# Side-chain replacements in a minibinder for a Knr4/Smi1-like protein

The target is a Knr4/Smi1-like domain-containing protein from Mycobacteriaceae.

Target sequence: MDAVGSEAAARLAGLGTVAIGRGLTDDEFVRIEHEFGFEFADDHRAFLAAGLPVGGTWPNWRDDARRTLATRLRLPVDGILFAVEWRQFWHDAWGPRPARMKDALRSASYQLARVPQMVPVYSHHYLPAGRGACGHPVLSIYQADIEPAGADLLDYVDRQFAPGPTPRRSAAPTVEFWSDLSVPTGRPRA

Starting binder sequence: QEESEDDRSAERLRRAFEDFYRYMKKLIDDNPDVSPEFRELLEELEELFENGDGGSDKALELLEKMVEYIADDDDYSDSDKTKVDFLYLLIIQR

Predicted structure:
Amino acid sequence: MDAVGSEAAARLAGLGTVAIGRGLTDDEFVRIEHEFGFEFADDHRAFLAAGLPVGGTWPNWRDDARRTLATRLRLPVDGILFAVEWRQFWHDAWGPRPARMKDALRSASYQLARVPQMVPVYSHHYLPAGRGACGHPVLSIYQADIEPAGADLLDYVDRQFAPGPTPRRSAAPTVEFWSDLSVPTGRPRA
Amino acid sequence: QEESEDDRSAERLRRAFEDFYRYMKKLIDDNPDVSPEFRELLEELEELFENGDGGSDKALELLEKMVEYIADDDDYSDSDKTKVDFLYLLIIQR
């Protein structure tokens, strides 16, 4: 059991402000991971095994409709594609932007098919998928507006849900592709 | 708590609404048979956002009605319905 994930779950539960159901079982993890084609990071899995937060914009991995969860899993990539189409977004690493929108969207889609799967933690805040992964930053991903929301899952729970100010912790840029698009916390619009 | 977090949340809501409005207007412009009721919903929603009421319960009711209208109408593609769902989630998650 991952210590960061377990400690984050205990921290959230101790706040008493979020409805928390029974944690996901091993069988439930197998079904979710098989159905959606990803594996939870170790800390994320430990967090959900200790308790399943529900309500608001928490993903309910047990009871939410399959379509709803699938849409949330696609949100990070679909948000980038929307920004390519509607916000003139183009990632420097993709080479020159094709002149025609259809070609730009096709090229962006090809690139985005190869990026790490981001898995919703709460609202527009994500951790990368991958068995064995732990300690990555929680990223706020909202179209092409990407920034750290926590240096790890425990720091994220404190920042997002605990009352009062939280000491700043620098988030290491460890999430392939997504961290490359990240800007420092508190930076105004580009 | 932090000024920049409140500013970012308000900016995300404004952008999410602009994205939703622009896309829905595109759907209306591409489909001249759109019901007068749906056009009126979009106009009412725009008014709420111009008046600073975009985060209100009324605005959420209108958003849900518009999403349901698109979801229930077979004239819209699965791609259109998926993008509407995406834009709706951006608004409620801000």

All structures and binding effects here come from computation, not from measurement.

## L90Q

Could L90Q strengthen binding? The binder's Leu90, in helix 4, rests against the target's Tyr142 and Gln143 and makes a backbone hydrogen bond to Tyr142.

Yes, predicted binding improves, and this mutant becomes the baseline. Gln90 still lies against Tyr142 and trades the backbone bond for a hydrogen bond to Gln143. The binder's Ala16 and Asp19 also gain hydrogen bonds to Tyr142. This partly polar site seems to suit a side chain that can both cover a ring and pair with an amide.

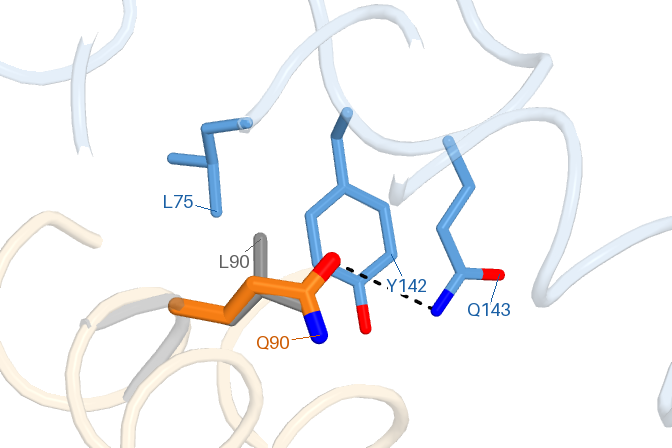
L90Q near the target's Leu75, Tyr142 and Gln143, with the old side chain gray, the new one orange and target residues blue. Only one of the repeated predictions is pictured each time, with dashes for its possible hydrogen bonds; the text follows the consensus of the predictions, so the two can differ.

## Q93L

Is the Q93L mutant better, worse or the same as the baseline? Gln93, near the end of the binder's helix 4, touches the target's Ser123 and hydrogen-bonds with it.

Better, by prediction, so Q93L is kept. Leu93 nestles against the target's Thr57, Arg72 and Ser123, with backbone hydrogen bonds to Ser123 and His124. Broader nonpolar contact probably outweighs the loss of the amide.

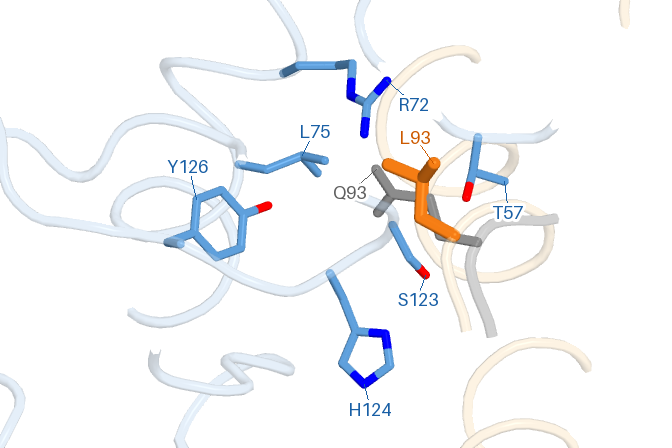
Q93L among the target's Thr57, Arg72, Ser123 and His124.

## T82R + R94Q

Does T82R + R94Q damage binding? The binder's Thr82, in helix 4, only grazes the target's Arg74, while its terminal Arg94 has a backbone hydrogen bond to the target's Ser123.

It doesn't. Computed binding improves, and both replacements join the baseline. Arg82 hardly reaches Arg74, and Gln94 just brushes the target's His124 and Tyr142. The binder also loses its salt bridge from Glu18 to the target's Arg87. These contacts don't explain the gain, and neither replacement can be credited alone.

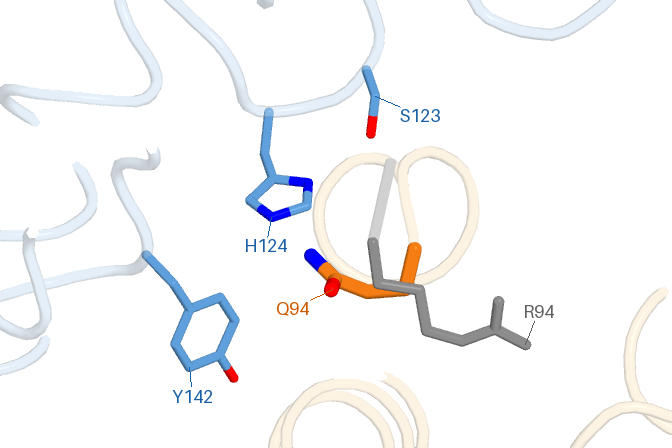
R94Q beside the target's Ser123, His124 and Tyr142.

## R12N

Is there any binding benefit from R12N? Arg12, in the binder's helix 1, lies against the target's His124 and Tyr142 and hydrogen-bonds to His124.

Neither benefit nor harm is predicted, and the baseline stands. The shorter Asn12 makes only faint contact with His124, while the binder's Leu93 regains a backbone hydrogen bond to that residue. The arginine's contacts appear dispensable.

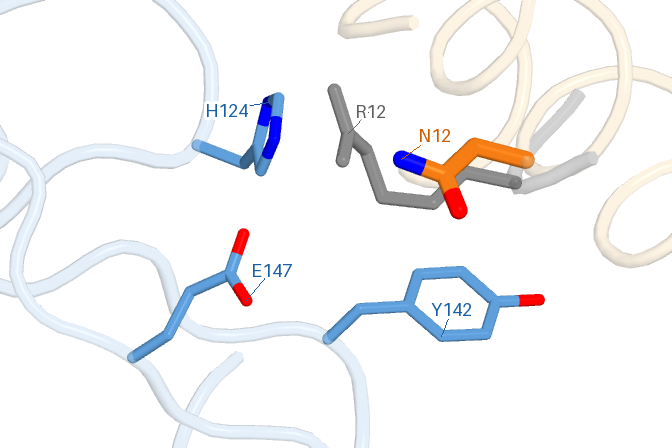
R12N near the target's His124, Tyr142 and Glu147.

## D19N

Should D19N be avoided? The binder's Asp19, in helix 1, touches the target's Phe82, forms a salt bridge with Arg87 and hydrogen-bonds to Tyr142 and Gln143.

Yes, predicted binding drops, so Asp19 stays. Asn19 keeps only the Phe82 contact. Asparagine is nearly the same size as aspartate but has no charge, which suggests that the carboxylate is what holds this polar network together.

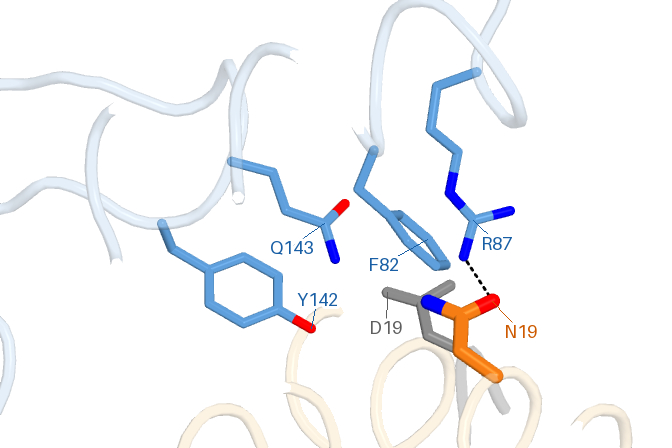
D19N among the target's Phe82, Arg87, Tyr142 and Gln143.

## E3V + R12H + R22K

Does the binder do better with E3V + R12H + R22K? Its Glu3, in the opening loop, has no lasting target contact. In helix 1, Arg12 meets the target's His124 and Tyr142, and Arg22 leans on the target's Trp86, close to the like-charged Arg87.

No, modelled binding is about the same, and none of these is kept. His12 touches Tyr142 and hydrogen-bonds to the target's Asp145, while Val3 and Lys22 find no stable partner. Position 12 again looks tolerant, though opposing effects could cancel here.

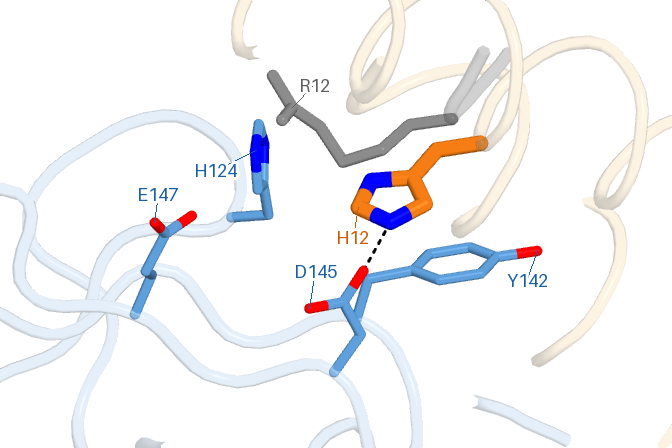
R12H near the target's His124, Tyr142 and Asp145.

## E3Y + K83Y + D85A

Could E3Y + K83Y + D85A boost binding? The binder's Glu3 has no regular partner. In helix 4, its Lys83 forms a salt bridge with the target's Glu85, and its Asp85 forms one with the target's Arg67.

No, binding is expected to weaken, and the baseline is unchanged. Tyr3 stays unengaged, Tyr83 only skims the target's Asp78, Leu81, Phe82 and Glu85, and Ala85 scarcely reaches Thr71. The lost salt bridges are the likely cause, but this mutant cannot separate their effects.

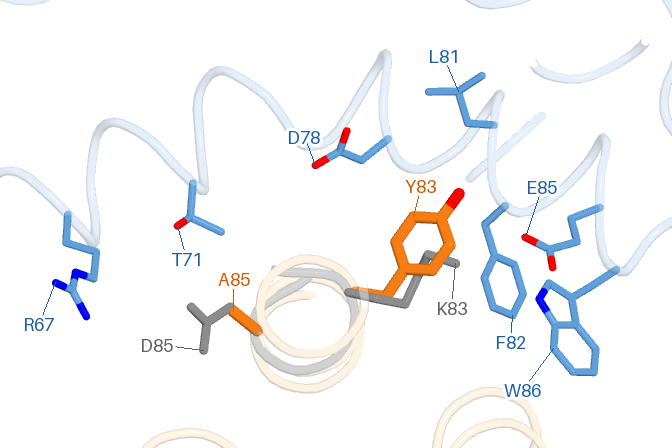
K83Y and D85A facing the target's Arg67, Thr71, Phe82 and Glu85.

## S9N + R15E + L89E

Is S9N + R15E + L89E better, worse or the same for binding? In the binder's helix 1, Ser9 makes no persistent contact. Arg15 touches the target's Tyr142, hydrogen-bonds to Gln143 and forms a salt bridge with Asp145, but sits near the positive Arg87. In helix 4, Leu89 rests on the target's Thr71 and Leu75.

The prediction is better, and all three replacements enter the baseline. Asn9 remains free. Glu15 gives up the arginine's contacts and forms a salt bridge with Arg87. Glu89 retains the leucine's contacts and adds a salt bridge to the target's Arg72. Matching acids to these arginines plausibly helps, although no single replacement is isolated.

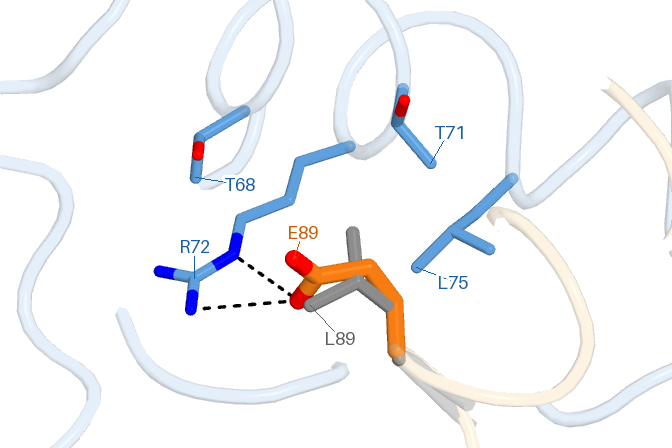
L89E beside the target's Thr71, Arg72 and Leu75.

## V67A

Does V67A harm binding? Val67, in the binder's helix 3, has only glancing contact with the target's Arg67.

It doesn't. Predicted binding is stable, and the baseline keeps its valine. Ala67 is just as marginal, so the valine's extra bulk probably adds little at the interface.

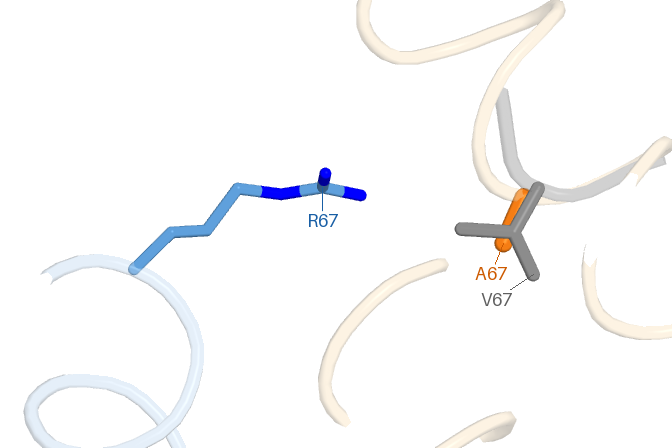
V67A near the target's Arg67.

## E68D

Does E68D bring any benefit? The binder's Glu68, also in helix 3, forms a salt bridge with the target's Arg67.

The computed result is no benefit and no harm, so Glu68 remains. Asp68 makes the same salt bridge. The long, flexible arginine can apparently meet an acid of either length.

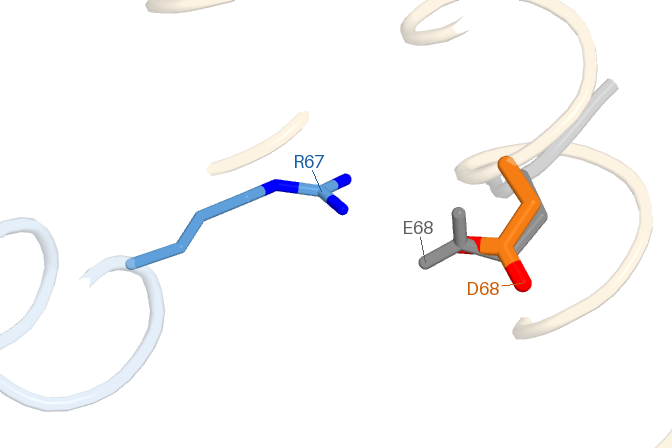
E68D opposite the target's Arg67.

## R8Y

Is R8Y a replacement to avoid? Arg8, early in the binder's helix 1, forms a salt bridge with the target's Glu147.

Not necessarily. It is predicted to be neutral, and the baseline stays. Tyr8 holds no consistent contact, and the salt bridges from the binder's Glu15 and Glu89 disappear too. The contacts don't explain the level result, which cautions against treating every modelled salt bridge as essential.

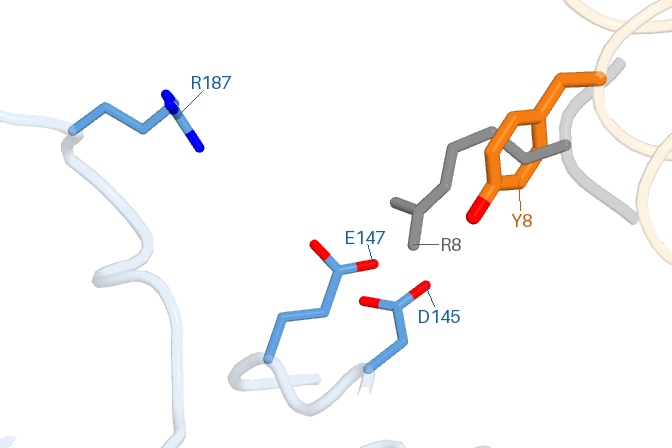
R8Y near the target's Asp145, Glu147 and Arg187.

## E2Y

Does the binder hold the target better with E2Y? Its Glu2, in the opening loop, does not settle against the target.

No, expected binding is about the same, and the replacement is dropped. Tyr2 does reach Arg187 and Pro188 near the target's C-terminus. Chain ends are often mobile, so contact between them may be worth little.

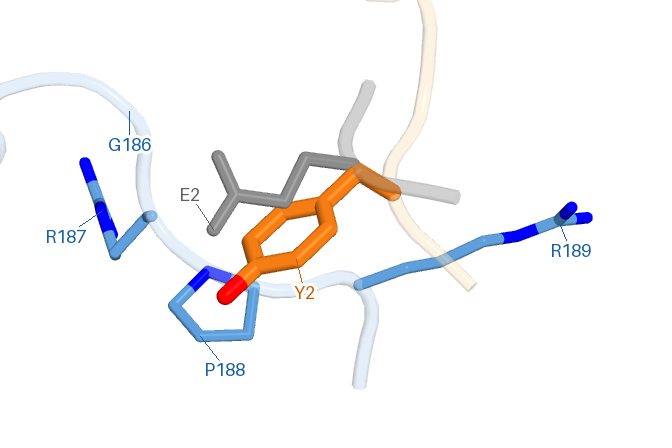
E2Y by the target's Arg187 and Pro188.

## E3L

Could E3L increase affinity? The binder's Glu3, in the same loop, also lacks a steady partner on the target.

No, predicted binding stays level, and Glu3 is retained. Leu3 finds no partner either, like the valine and tyrosine tried here earlier. This position seems to lie outside the interface.

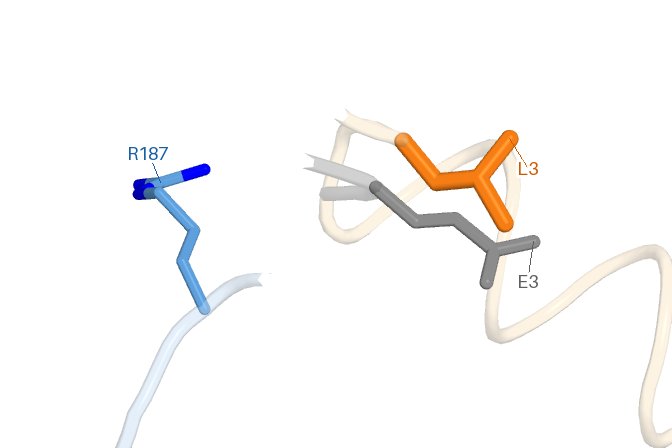
E3L with the target's Arg187.

## E3Q + K83G + F86L

Is E3Q + K83G + F86L better, worse or the same as the baseline? The binder's Glu3 is unengaged. In helix 4, Lys83 touches the target's Phe82 and pairs with Glu85, while Phe86 lies across the target's Leu75, Asp78, Gly79 and Phe82.

Worse, by prediction, so the mutant is set aside. Gln3 and Gly83 have no lasting contacts, and Leu86 no longer reaches Gly79. The binder's Arg8 and Glu89 also lose their salt bridges. A target glycine leaves room that a flat ring may fill better than leucine, and glycine in the binder tends to destabilize a helix. Either effect could contribute, as could the lost pairing with Glu85.

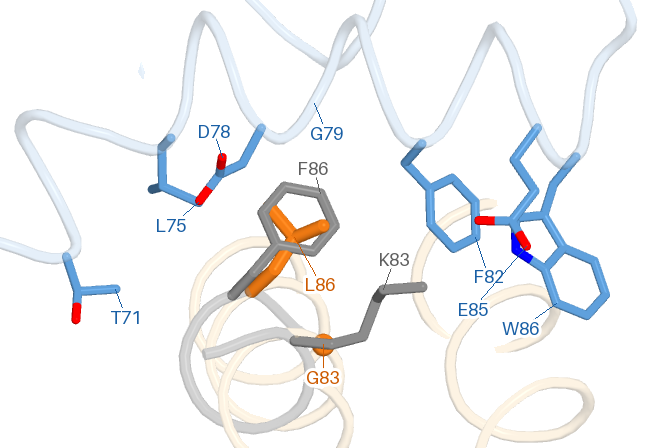
F86L and K83G against the target's Leu75, Asp78, Gly79, Phe82 and Glu85.

## D85Q

Does D85Q damage binding? Asp85, in the binder's helix 4, forms a salt bridge with the target's Arg67.

It does. Modelled binding suffers, and Asp85 stays. Gln85 has no stable target contact, and the binder's nearby Glu89 lets go of the target's Arg72. With this replacement made alone, the negative charge at position 85 looks important, which also fits the mutant containing D85A.

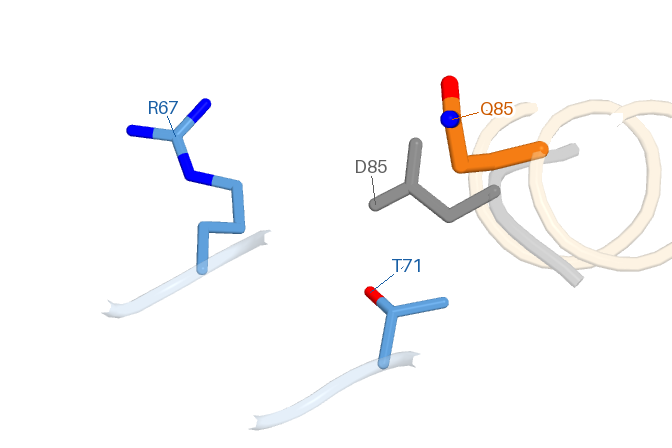
D85Q near the target's Arg67 and Thr71.

## The best design

The best design carries S9N + R15E + T82R + L89E + L90Q + Q93L + R94Q. It is predicted to bind far better than the starting binder, and its interface is modelled with confidence.

Final sequence: QEESEDDRNAERLREAFEDFYRYMKKLIDDNPDVSPEFRELLEELEELFENGDGGSDKALELLEKMVEYIADDDDYSDSDKRKVDFLYEQIILQ

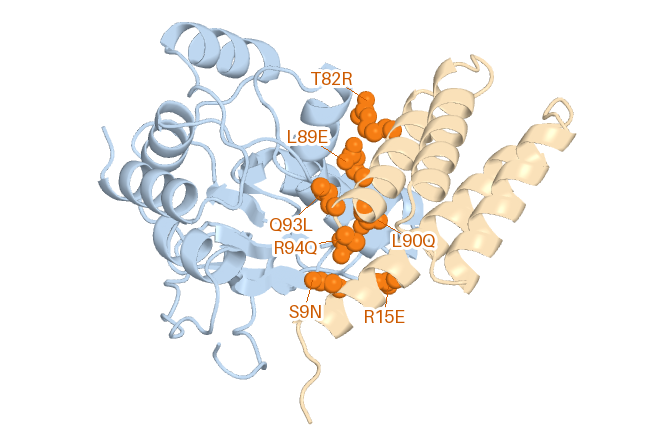
The whole final complex, with the target pale blue, the binder pale orange and side chains that differ from the start as orange spheres.

## What this target wants

The predictions favor a binder that engages through helices 1 and 4, combining a nonpolar center with well-placed acids. In helix 4, Phe86 and Leu87 cover the target's surface around Phe82. Position 90 does better with glutamine than leucine beside the target's Tyr142 and Gln143, while position 93 does better with leucine than glutamine against the target's Thr57 and Ser123.

The clearest charge preferences are for the binder's Asp19, facing the target's Arg87, and Asp85, facing Arg67. The binder's Glu15 and Glu89, opposite Arg87 and Arg72, and its Lys83, opposite Glu85, are also favored, though the evidence comes only from combined replacements.

The predictions argue against neutralizing the binder's Asp19 or Asp85, and more tentatively against removing Lys83 or shrinking Phe86. The replacements tried at binder positions 2, 3, 8, 12, 22, 67 and 68 offer no predicted gain.